Interviewer: The target is an RCK N-terminal domain-containing protein from Eubacteriales, possibly just one domain of it, and the binder is an 89-residue minibinder.

Target sequence: MPLVGIIAKKRDIQAIKKELAEYEVEIIHLNKESLKNMKNIIFKDLIILEDINLQETEYSYMEEIISKAEYLILNSDIDFRVLKYIKLKKPIKTITFGFNPKSTITISSVKEDKILVCLQRNIENGDKEIIETQEKEIEITKDSNKKIYNKLVVFILKELHNL

Starting binder: MYTAKEVLAAAVDYVFENLDKVLPDDIPLDGLAIQVEEDGDTITVTIILVLPDADPKDRVELEFTYTGDDVLDVKYEGLGEVEEFEIEL

Predicted complex (target, then binder):
């Protein structure tokens, strides 16, 4: 069961957990106050869904958490303030998502009842299987259309972990 | 005079604020490294953007060098190109 750390608002974490409730994945909410307690945890994925303002000691905790993760998963539409003081001596596998056309997963259209997402390169999942480039429609509802990033996170986790 | 921390932040800001220029062929990022070296008064930050292909030419490397001025000297190397320029701190 993959252990996934997500930097996001509590409301977004609750929405993501709800959509993944029947699947074997453990979602941990990461915020400024919890990082010290999480520095020794090995996450399979670390997802940065939103910016977070960190002080000097908190950057060292974040650096340790990121360095131990297998995947760093970034919202490409945010300011990457969390990375500004982070050293990553060895390359970490990185997946980006958002509206930026250079993202690994990009949003190509948004309609009232669906979004079209595009996986723009092959990626390797947790079992070292290749997930090939693809386009996929993701159903949304009126209540969820303003939380498109949460839908992308759910999509990525399902693909990456064969959920 | 800028610290290694301030130089690092400026380098990271440049790369991610200019990702469309740094990755000119719409090639998505596959991996990331951020390296810092201090040698006397010289601070070097190297940001490596790993591309999906195993070919060594398919990584983008930006080396930011601070020697005490209000600028960073930048060496870009990737996709068969080498460029040198400056950015303001």
């Amino acid at each position: 069961m993959p252990l996934v750390g997500i930097i996001a608002k509590k409301r977004d974490i609750q929405a993501i957990k709800k959509e993944l409730a029947e699947y074997e994945v453990e979602i941990i909410h990461l915020n400024k106050e919890s990082l010290k307690n999480m520095k020794n945890i090995i996450f399979k994925d670390l997802i940065i869904l939103e910016d977070i303002n960190l002080q000097e000691t908190e950057y060292s905790y974040m650096e340790e958490i990121i360095s131990k993760a297998e995947y760093l998963i970034l919202n490409s539409d945010i300011d990457f303030r969390v990375l500004k003081y982070i050293k990553l001596k060895k390359p970490i596998k990185t997946i980006t998502f958002g509206f930026n056309p250079k993202s690994t997963i990009t949003i190509s259209s948004v309609k009232e009842d669906k979004i079209l997402v595009c996986l723009q390169r092959n990626i390797e999942n947790g079992d070292k299987e290749i997930i090939e480039t693809q386009e996929k429609e993701i159903e949304i509802t009126k209540d969820s259309n303003k939380k498109i990033y949460n839908k992308l996170v759910v999509f990525i986790l399902k693909e990456l972990h064969n959920l | 005079m800028y610290t290694a921390k301030e130089v690092l932040a400026a380098a990271v800001d440049y790369v991610f604020e200019n990702l469309d220029k740094v990755l000119p062929d719409d090639i998505p990022l596959d991996g990331l490294a951020i390296q810092v070296e201090e040698d006397g008064d010289t601070i070097t930050v190297t940001i490596i953007l790993v591309l999906p292909d195993a070919d060594p030419k398919d990584r983008v490397e930006l080396e930011f060098t601070y020697t005490g001025d209000d600028v960073l000297d930048v060496k870009y190397e990737g996709l068969g190109e080498v460029e040198e320029f400056e950015i303001e701190l």

How do the two sit together?

Designer: The structures and outcomes here are all model predictions, untested by experiment. The binder's first helix lies against target F80, L83, K84 and Y85, with salt bridges from binder K5 to target E56 and from binder D13 to target K84. Its first strand makes backbone hydrogen bonds, through D30, L32 and I34, to target T94, I92 and L88. The loop before that strand reaches target T104, Q120 and R121. We compare each variant with the parent, the best design up to that point.

Interviewer: The first variant is A9→F/P28→G. Binder A9, in the helix, touches target K84 and Y85 and has a backbone hydrogen bond to K84. P28, in the loop, rests against target T104, Q120 and R121. Keep or toss, binding-wise?

Designer: Toss; predicted binding is far worse, and no reliable pose emerges. Phenylalanine may crowd a spot that fits alanine, and glycine may loosen the loop, but the two effects can't be separated.

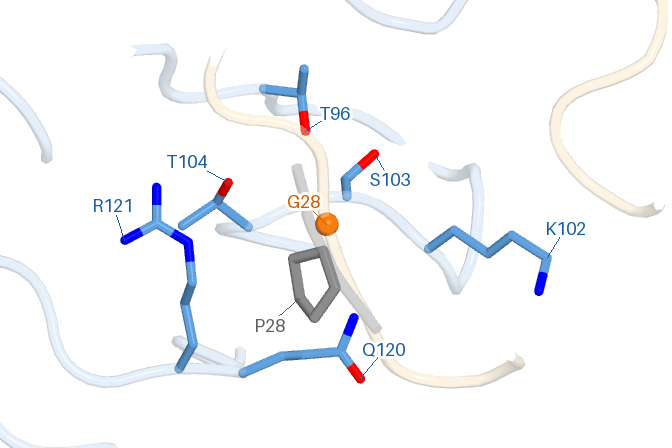
P28→G overlaid on the parent's pose near target T104, Q120 and R121, with the old side chain gray, the new one orange and target residues blue. Here and below, any dashes link polar atoms that lie close in one sampled model; some don't hold up in repeat predictions, and the text doesn't count them.

Interviewer: In the binder's loop, L29 leans on target T94 and hydrogen-bonds to R121 through the backbone. Is L29→Q predicted to outperform the parent?

Designer: No, it is predicted to underperform badly, with no trustworthy placement on the target. Glutamine keeps the same backbone, so the likely problem is a polar amide where a hydrophobic side chain belongs.

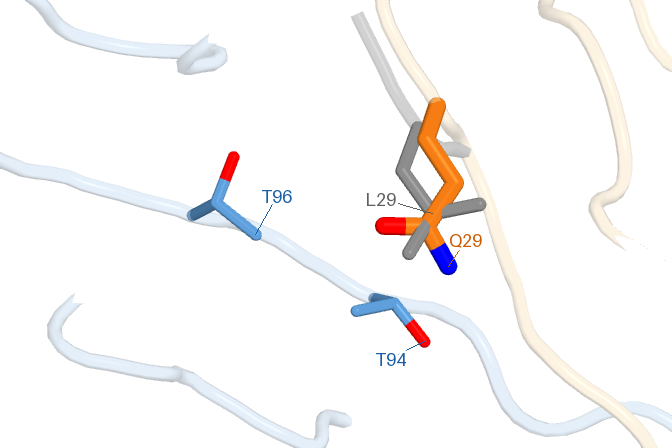
L29→Q on the parent's pose, beside target T94 and T96.

Interviewer: Take that same leucine against target T94. Which way does L29→K shift affinity?

Designer: Steeply downward, by prediction, and again the pose is uncertain. Lysine has a long carbon stem, but its charged tip probably suits this spot poorly, especially with target R121 nearby.

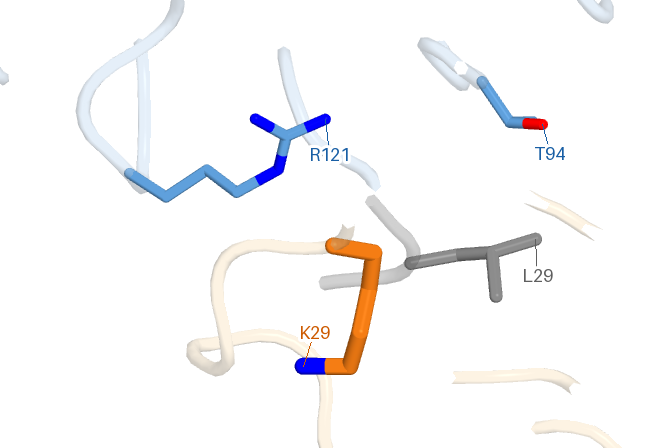
L29→K on the parent's pose, with target T94 and R121.

Interviewer: Next is I27→Y/P28→I, both in the loop. Binder I27 has no consistent target contact, while P28 meets target T104, Q120 and R121. Keep or toss?

Designer: Keep; predicted binding improves greatly, and this becomes the parent. Y27 makes a backbone hydrogen bond to target K102, and I28 adds K102 to the proline's contacts. Binder L23 now reaches K102 too, while L32 and I34 pick up target L83. The loop seems to seat more fully, though neither mutation can take the credit alone.

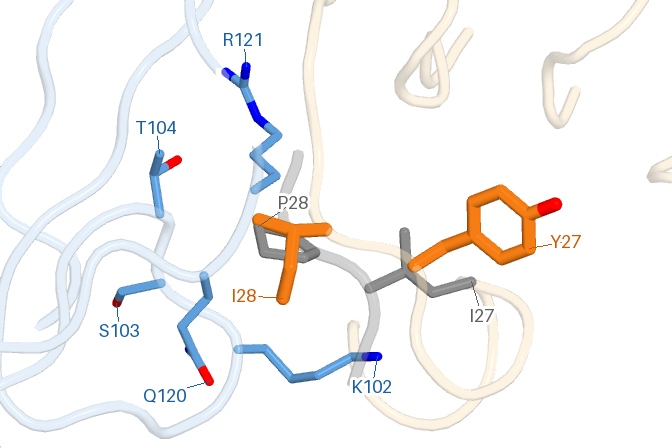
I27→Y/P28→I near target K102, T104, Q120 and R121.

Interviewer: Binder I28 now sits against target K102, T104, Q120 and R121, and A33, in the strand, touches target P91. Should I28→L/A33→L beat the parent at binding?

Designer: No, the prediction puts it far behind, without a dependable pose. Leucine branches farther from the backbone than isoleucine and may fit the loop site poorly, or it may be too bulky beside target P91. Either could be responsible.

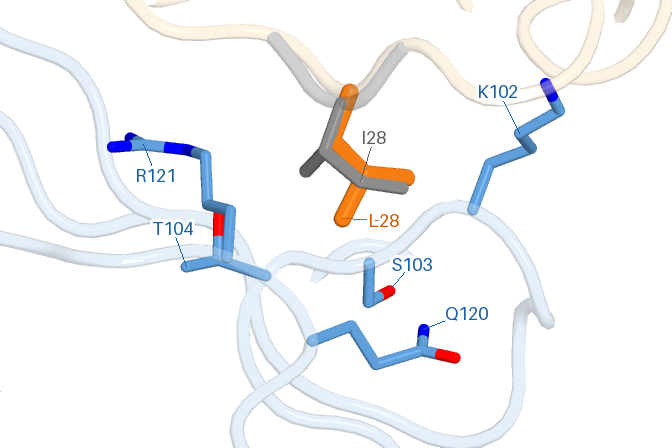
I28→L among target K102, T104, Q120 and R121.

Interviewer: K5→D/I28→D changes that isoleucine along with the helix lysine that pairs with target E56. Which direction do you expect for affinity?

Designer: Sharply down; the model can't settle on a complex. D5 would face target E56 with a like charge, and D28 would put a charge where a hydrophobic group was nestled. Both are plausible causes.

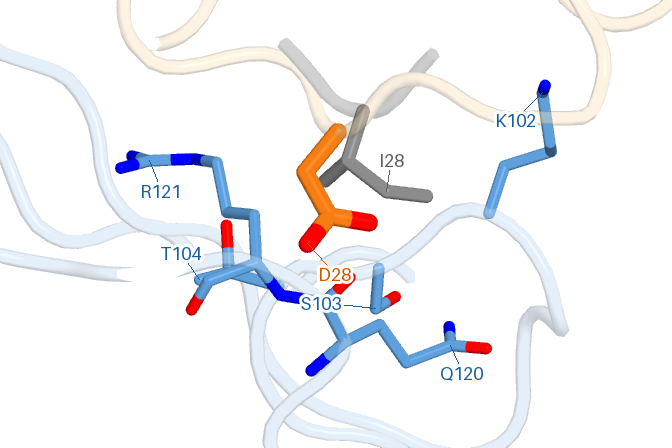
I28→D on the parent's pose, near target K102, T104, Q120 and R121.

Interviewer: And K5→V alone, replacing the lysine that lies against target E56 and forms that salt bridge? Keep or toss?

Designer: Toss; computed binding is much worse, with no convincing pose. Valine is short and uncharged, so it can't make the bridge, and it also favors helices less. The lysine appears to matter in its own right.

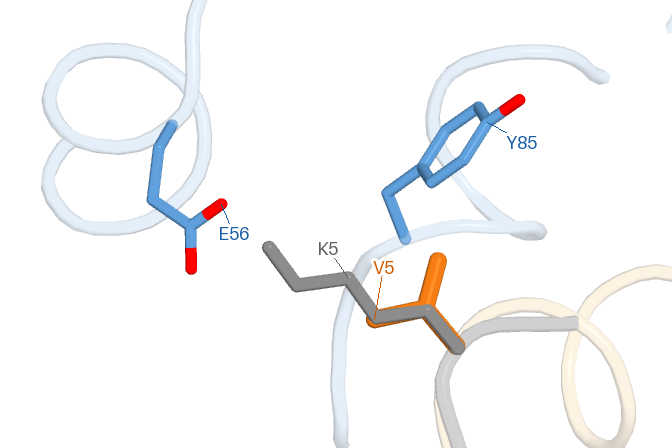
K5→V on the parent's pose, with target E56 and Y85.

Interviewer: Binder Q35, in the strand, hydrogen-bonds to the backbone of target K89. Does Q35→E bind better than the parent?

Designer: No, it is predicted to bind worse. E35 only grazes target L88 and K89, and binder I34 loses contact with target L83. Glutamine's amide can donate a hydrogen bond and glutamate's carboxylate can't, which probably outweighs any attraction to the lysine.

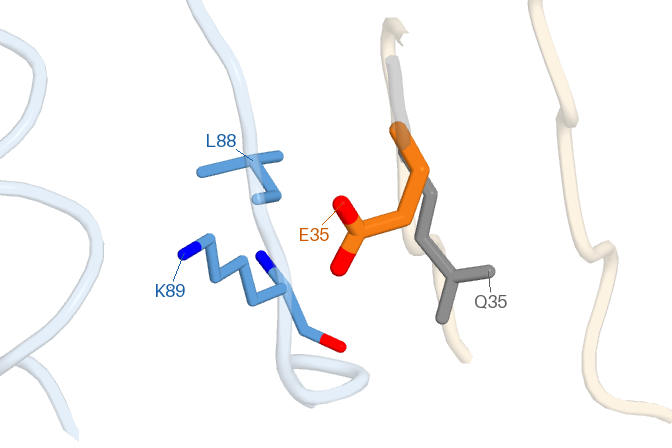
Q35→E beside target L88 and K89.

Interviewer: In L23→A/V36→I, the loop leucine touches target K102 and the strand valine touches target K87. Where does affinity go?

Designer: Far downward in the prediction, and the placement becomes unreliable. Alanine may be too short to reach K102 or support the loop, while isoleucine adds bulk beside K87. The pair doesn't tell us which matters.

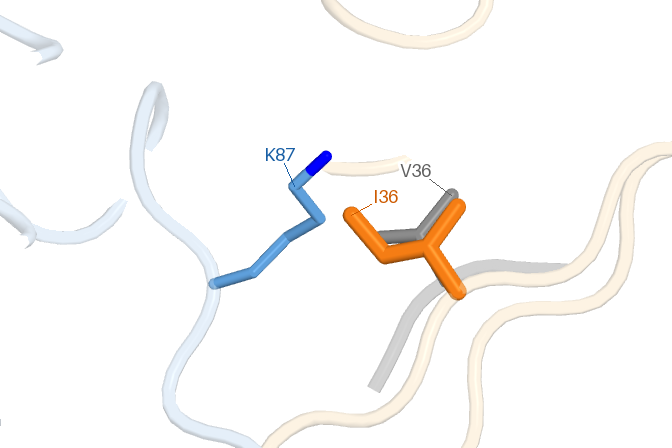
V36→I on the parent's pose, next to target K87.

Interviewer: Back to binder L29, with its contact to target T94 and backbone bond to R121. L29→M: keep or toss?

Designer: Keep; predicted binding improves, so this is the new parent. M29 retains both interactions, and binder L19 now meets target K102. Unlike glutamine and lysine, methionine preserves the hydrophobic character. Its flexibility may let the loop settle better, although its own contacts don't explain the gain.

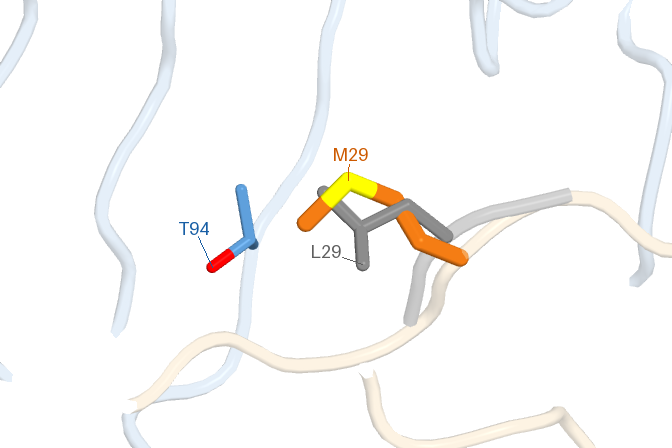
L29→M against target T94.

Interviewer: Binder F16, in the helix, lies on target F80 and L83. Would F16→T outperform the parent?

Designer: No, predicted binding falls far short, and there is no credible pose. A small, polar threonine probably can't cover those two hydrophobic residues as the aromatic ring does.

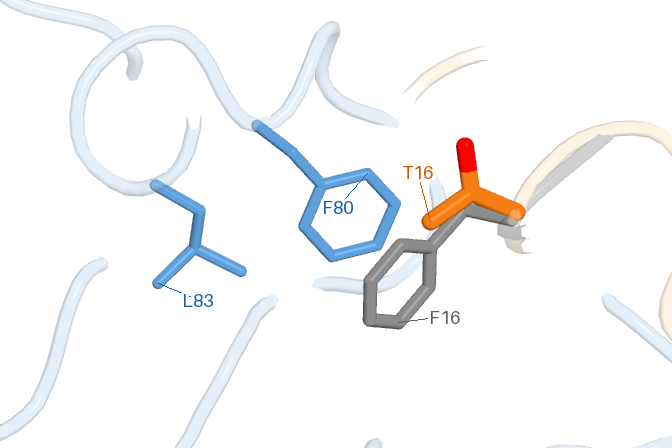
F16→T on the parent's pose, facing target F80 and L83.

Interviewer: Farther along the helix, L19 has that contact with target K102. Which way does L19→K move affinity?

Designer: It likely drops a long way, with no well-defined complex. The mutation swaps a hydrophobic side chain for a positive one next to a target lysine, so repulsion is a reasonable suspect.

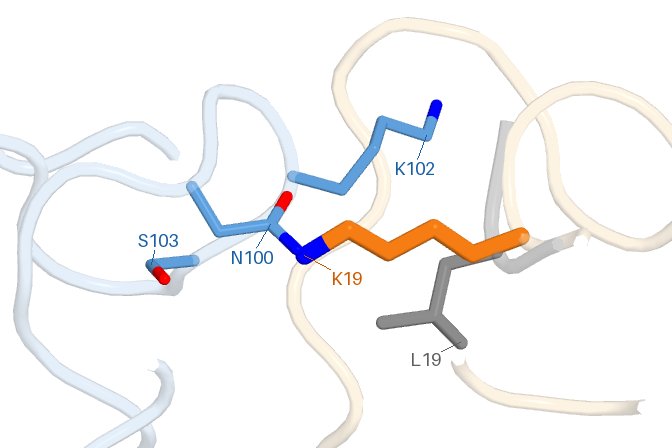
L19→K on the parent's pose, near target N100, K102 and S103.

Interviewer: Q35→W replaces the binder glutamine bonded to the backbone of target K89. Keep or toss?

Designer: Toss; predicted binding worsens. W35 rests against K89, but the hydrogen bond is gone. Binder L8 also loses target Y85, and L32 and I34 lose target L88. As with glutamate, losing the amide's bond seems costly, and extra bulk doesn't make up for it.

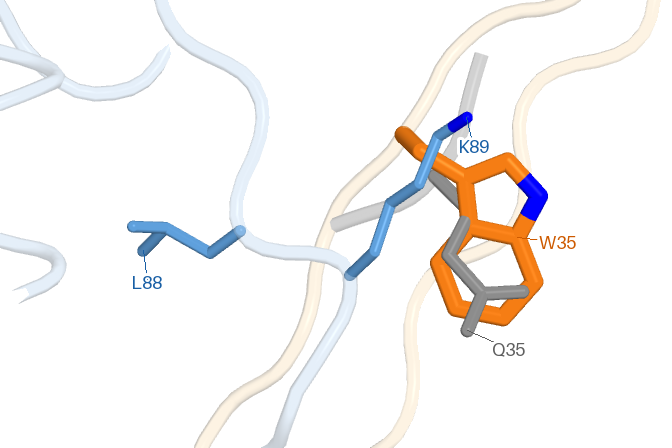
Q35→W beside target L88 and K89.

Interviewer: Binder D26, in the loop, only brushes target K102. Is D26→A expected to bind better than the parent?

Designer: No, much worse, and the binder adopts a different pose in which A26 has no lasting target contact. So faint an original contact hardly explains that. The aspartate might shape the loop or attract K102 from a distance.

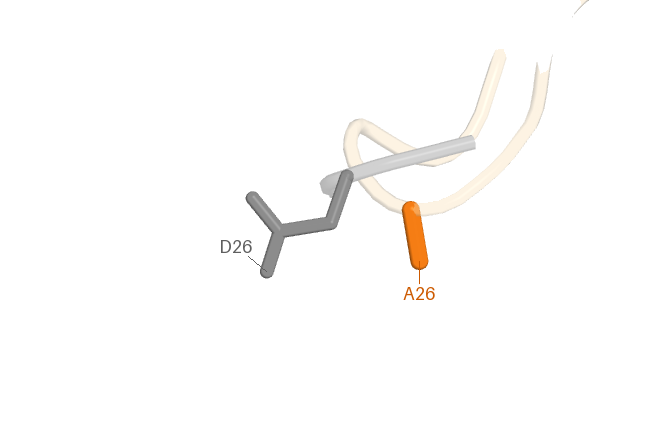
D26→A with the old binder overlaid on the new pose, and no target residue near enough to draw.

Interviewer: Now I28→M/G31→D. Binder I28 contacts target K102, T104, Q120 and R121, while G31, in the strand, skims target I92, K93 and T94. Which way does affinity shift?

Designer: Strongly downward, as modelled. M28 keeps three partners but loses T104, and D31 still only skims its neighbors. Binder L19 loses target K102, and L32 and I34 lose target L83. The fit seems to loosen broadly, through either mutation or both.

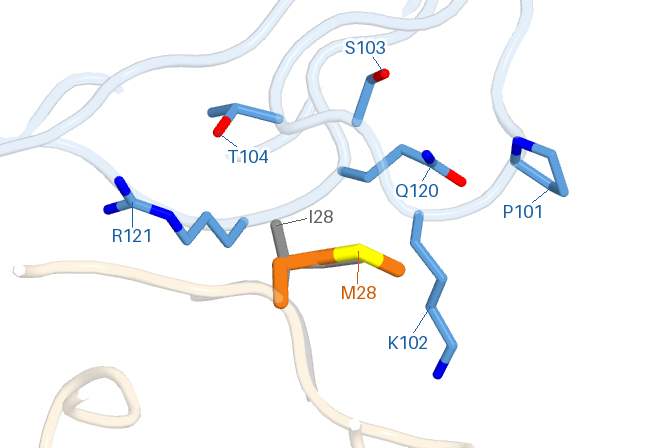
I28→M near target K102, T104, Q120 and R121.

Interviewer: F16→V/L23→A changes the binder's ring on target F80 and L83 and its leucine on target K102. Keep or toss?

Designer: Toss; predicted binding is far poorer and the pose is in doubt. Both mutations remove hydrophobic bulk. That fits the threonine result at 16, but L23→A appears only in pairs, so the blame stays undivided.

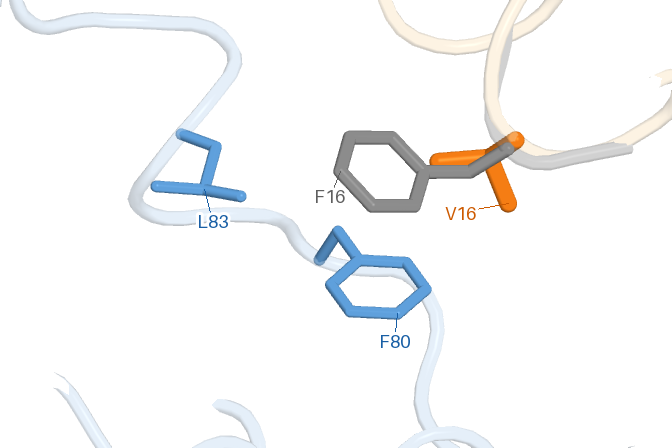
F16→V on the parent's pose, facing target F80 and L83.

Interviewer: Binder M29 touches target T94 and keeps the backbone bond to R121. Does M29→Q outperform the parent?

Designer: No, it trails far behind in predicted binding, with no secure pose. Glutamine is close to methionine in size, which points to polarity as the problem, just as when it replaces leucine here.

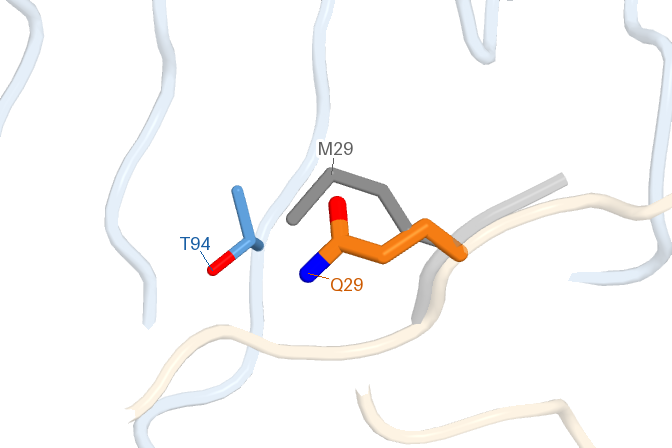
M29→Q on the parent's pose, beside target T94.

Interviewer: Binder L8, in the helix, sits against target K84 and Y85. Which direction does L8→Q take affinity?

Designer: Upward; predicted affinity rises, and the mutation is kept. Q8 still touches K84 and now hydrogen-bonds to the backbone of target L83, K84 and I86. At the end of a target helix, backbone groups are often left without partners, and an amide can likely satisfy them where leucine can't.

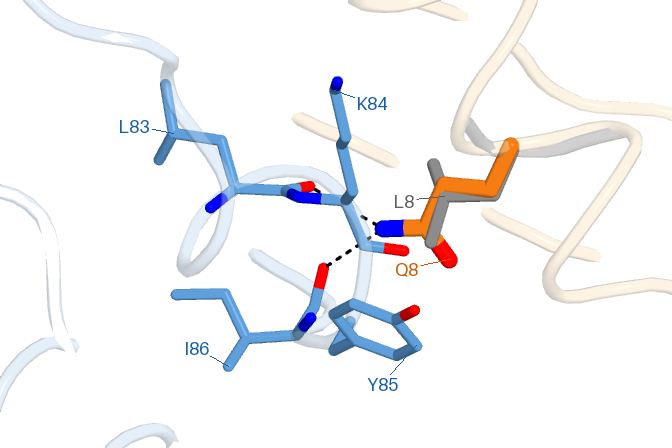
L8→Q with target L83, K84, Y85 and I86.

Interviewer: Which design comes out best overall?

Designer: That one, carrying L8→Q/I27→Y/P28→I/L29→M. It is predicted to bind far better than the starting design, and its interface is modelled with confidence.

Final binder: MYTAKEVQAAAVDYVFENLDKVLPDDYIMDGLAIQVEEDGDTITVTIILVLPDADPKDRVELEFTYTGDDVLDVKYEGLGEVEEFEIEL

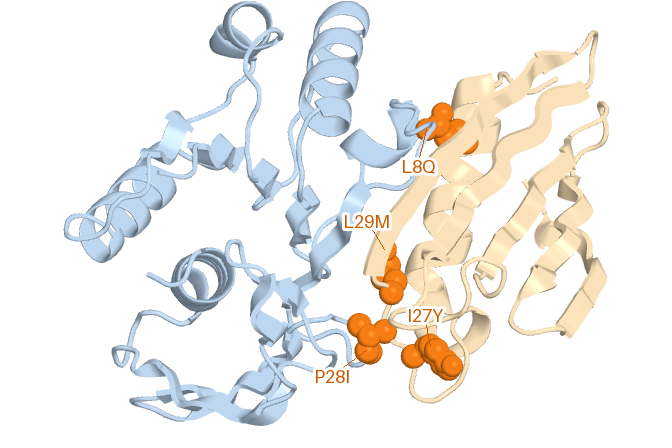
The final complex, with the target pale blue, the binder pale orange and the side chains that differ from the start as orange spheres.

Interviewer: So what does this target want from a binder?

Designer: Along the binder's helix, the predictions favor lysine at 5 for target E56, glutamine at 8 for the backbone around target K84, and a large hydrophobic ring at 16 for target F80 and L83. Leucine at 19 is preferred to lysine beside target K102.

In the loop, they favor keeping D26, with Y27 and I28 as a pair against target K102 and the T104, Q120 and R121 patch. Position 29 needs a hydrophobic side chain by target T94, methionine ahead of leucine. The strand keeps its backbone bonds at 30, 32 and 34, and does best with glutamine at 35 for the backbone of target K89.

The predictions argue against polar or charged residues at 29, a small polar residue at 16, and giving up the lysine at 5 or the amide at 35. Enlarging A9, G31, A33 or V36 and shrinking L23 also look risky, though that evidence comes only from paired mutations.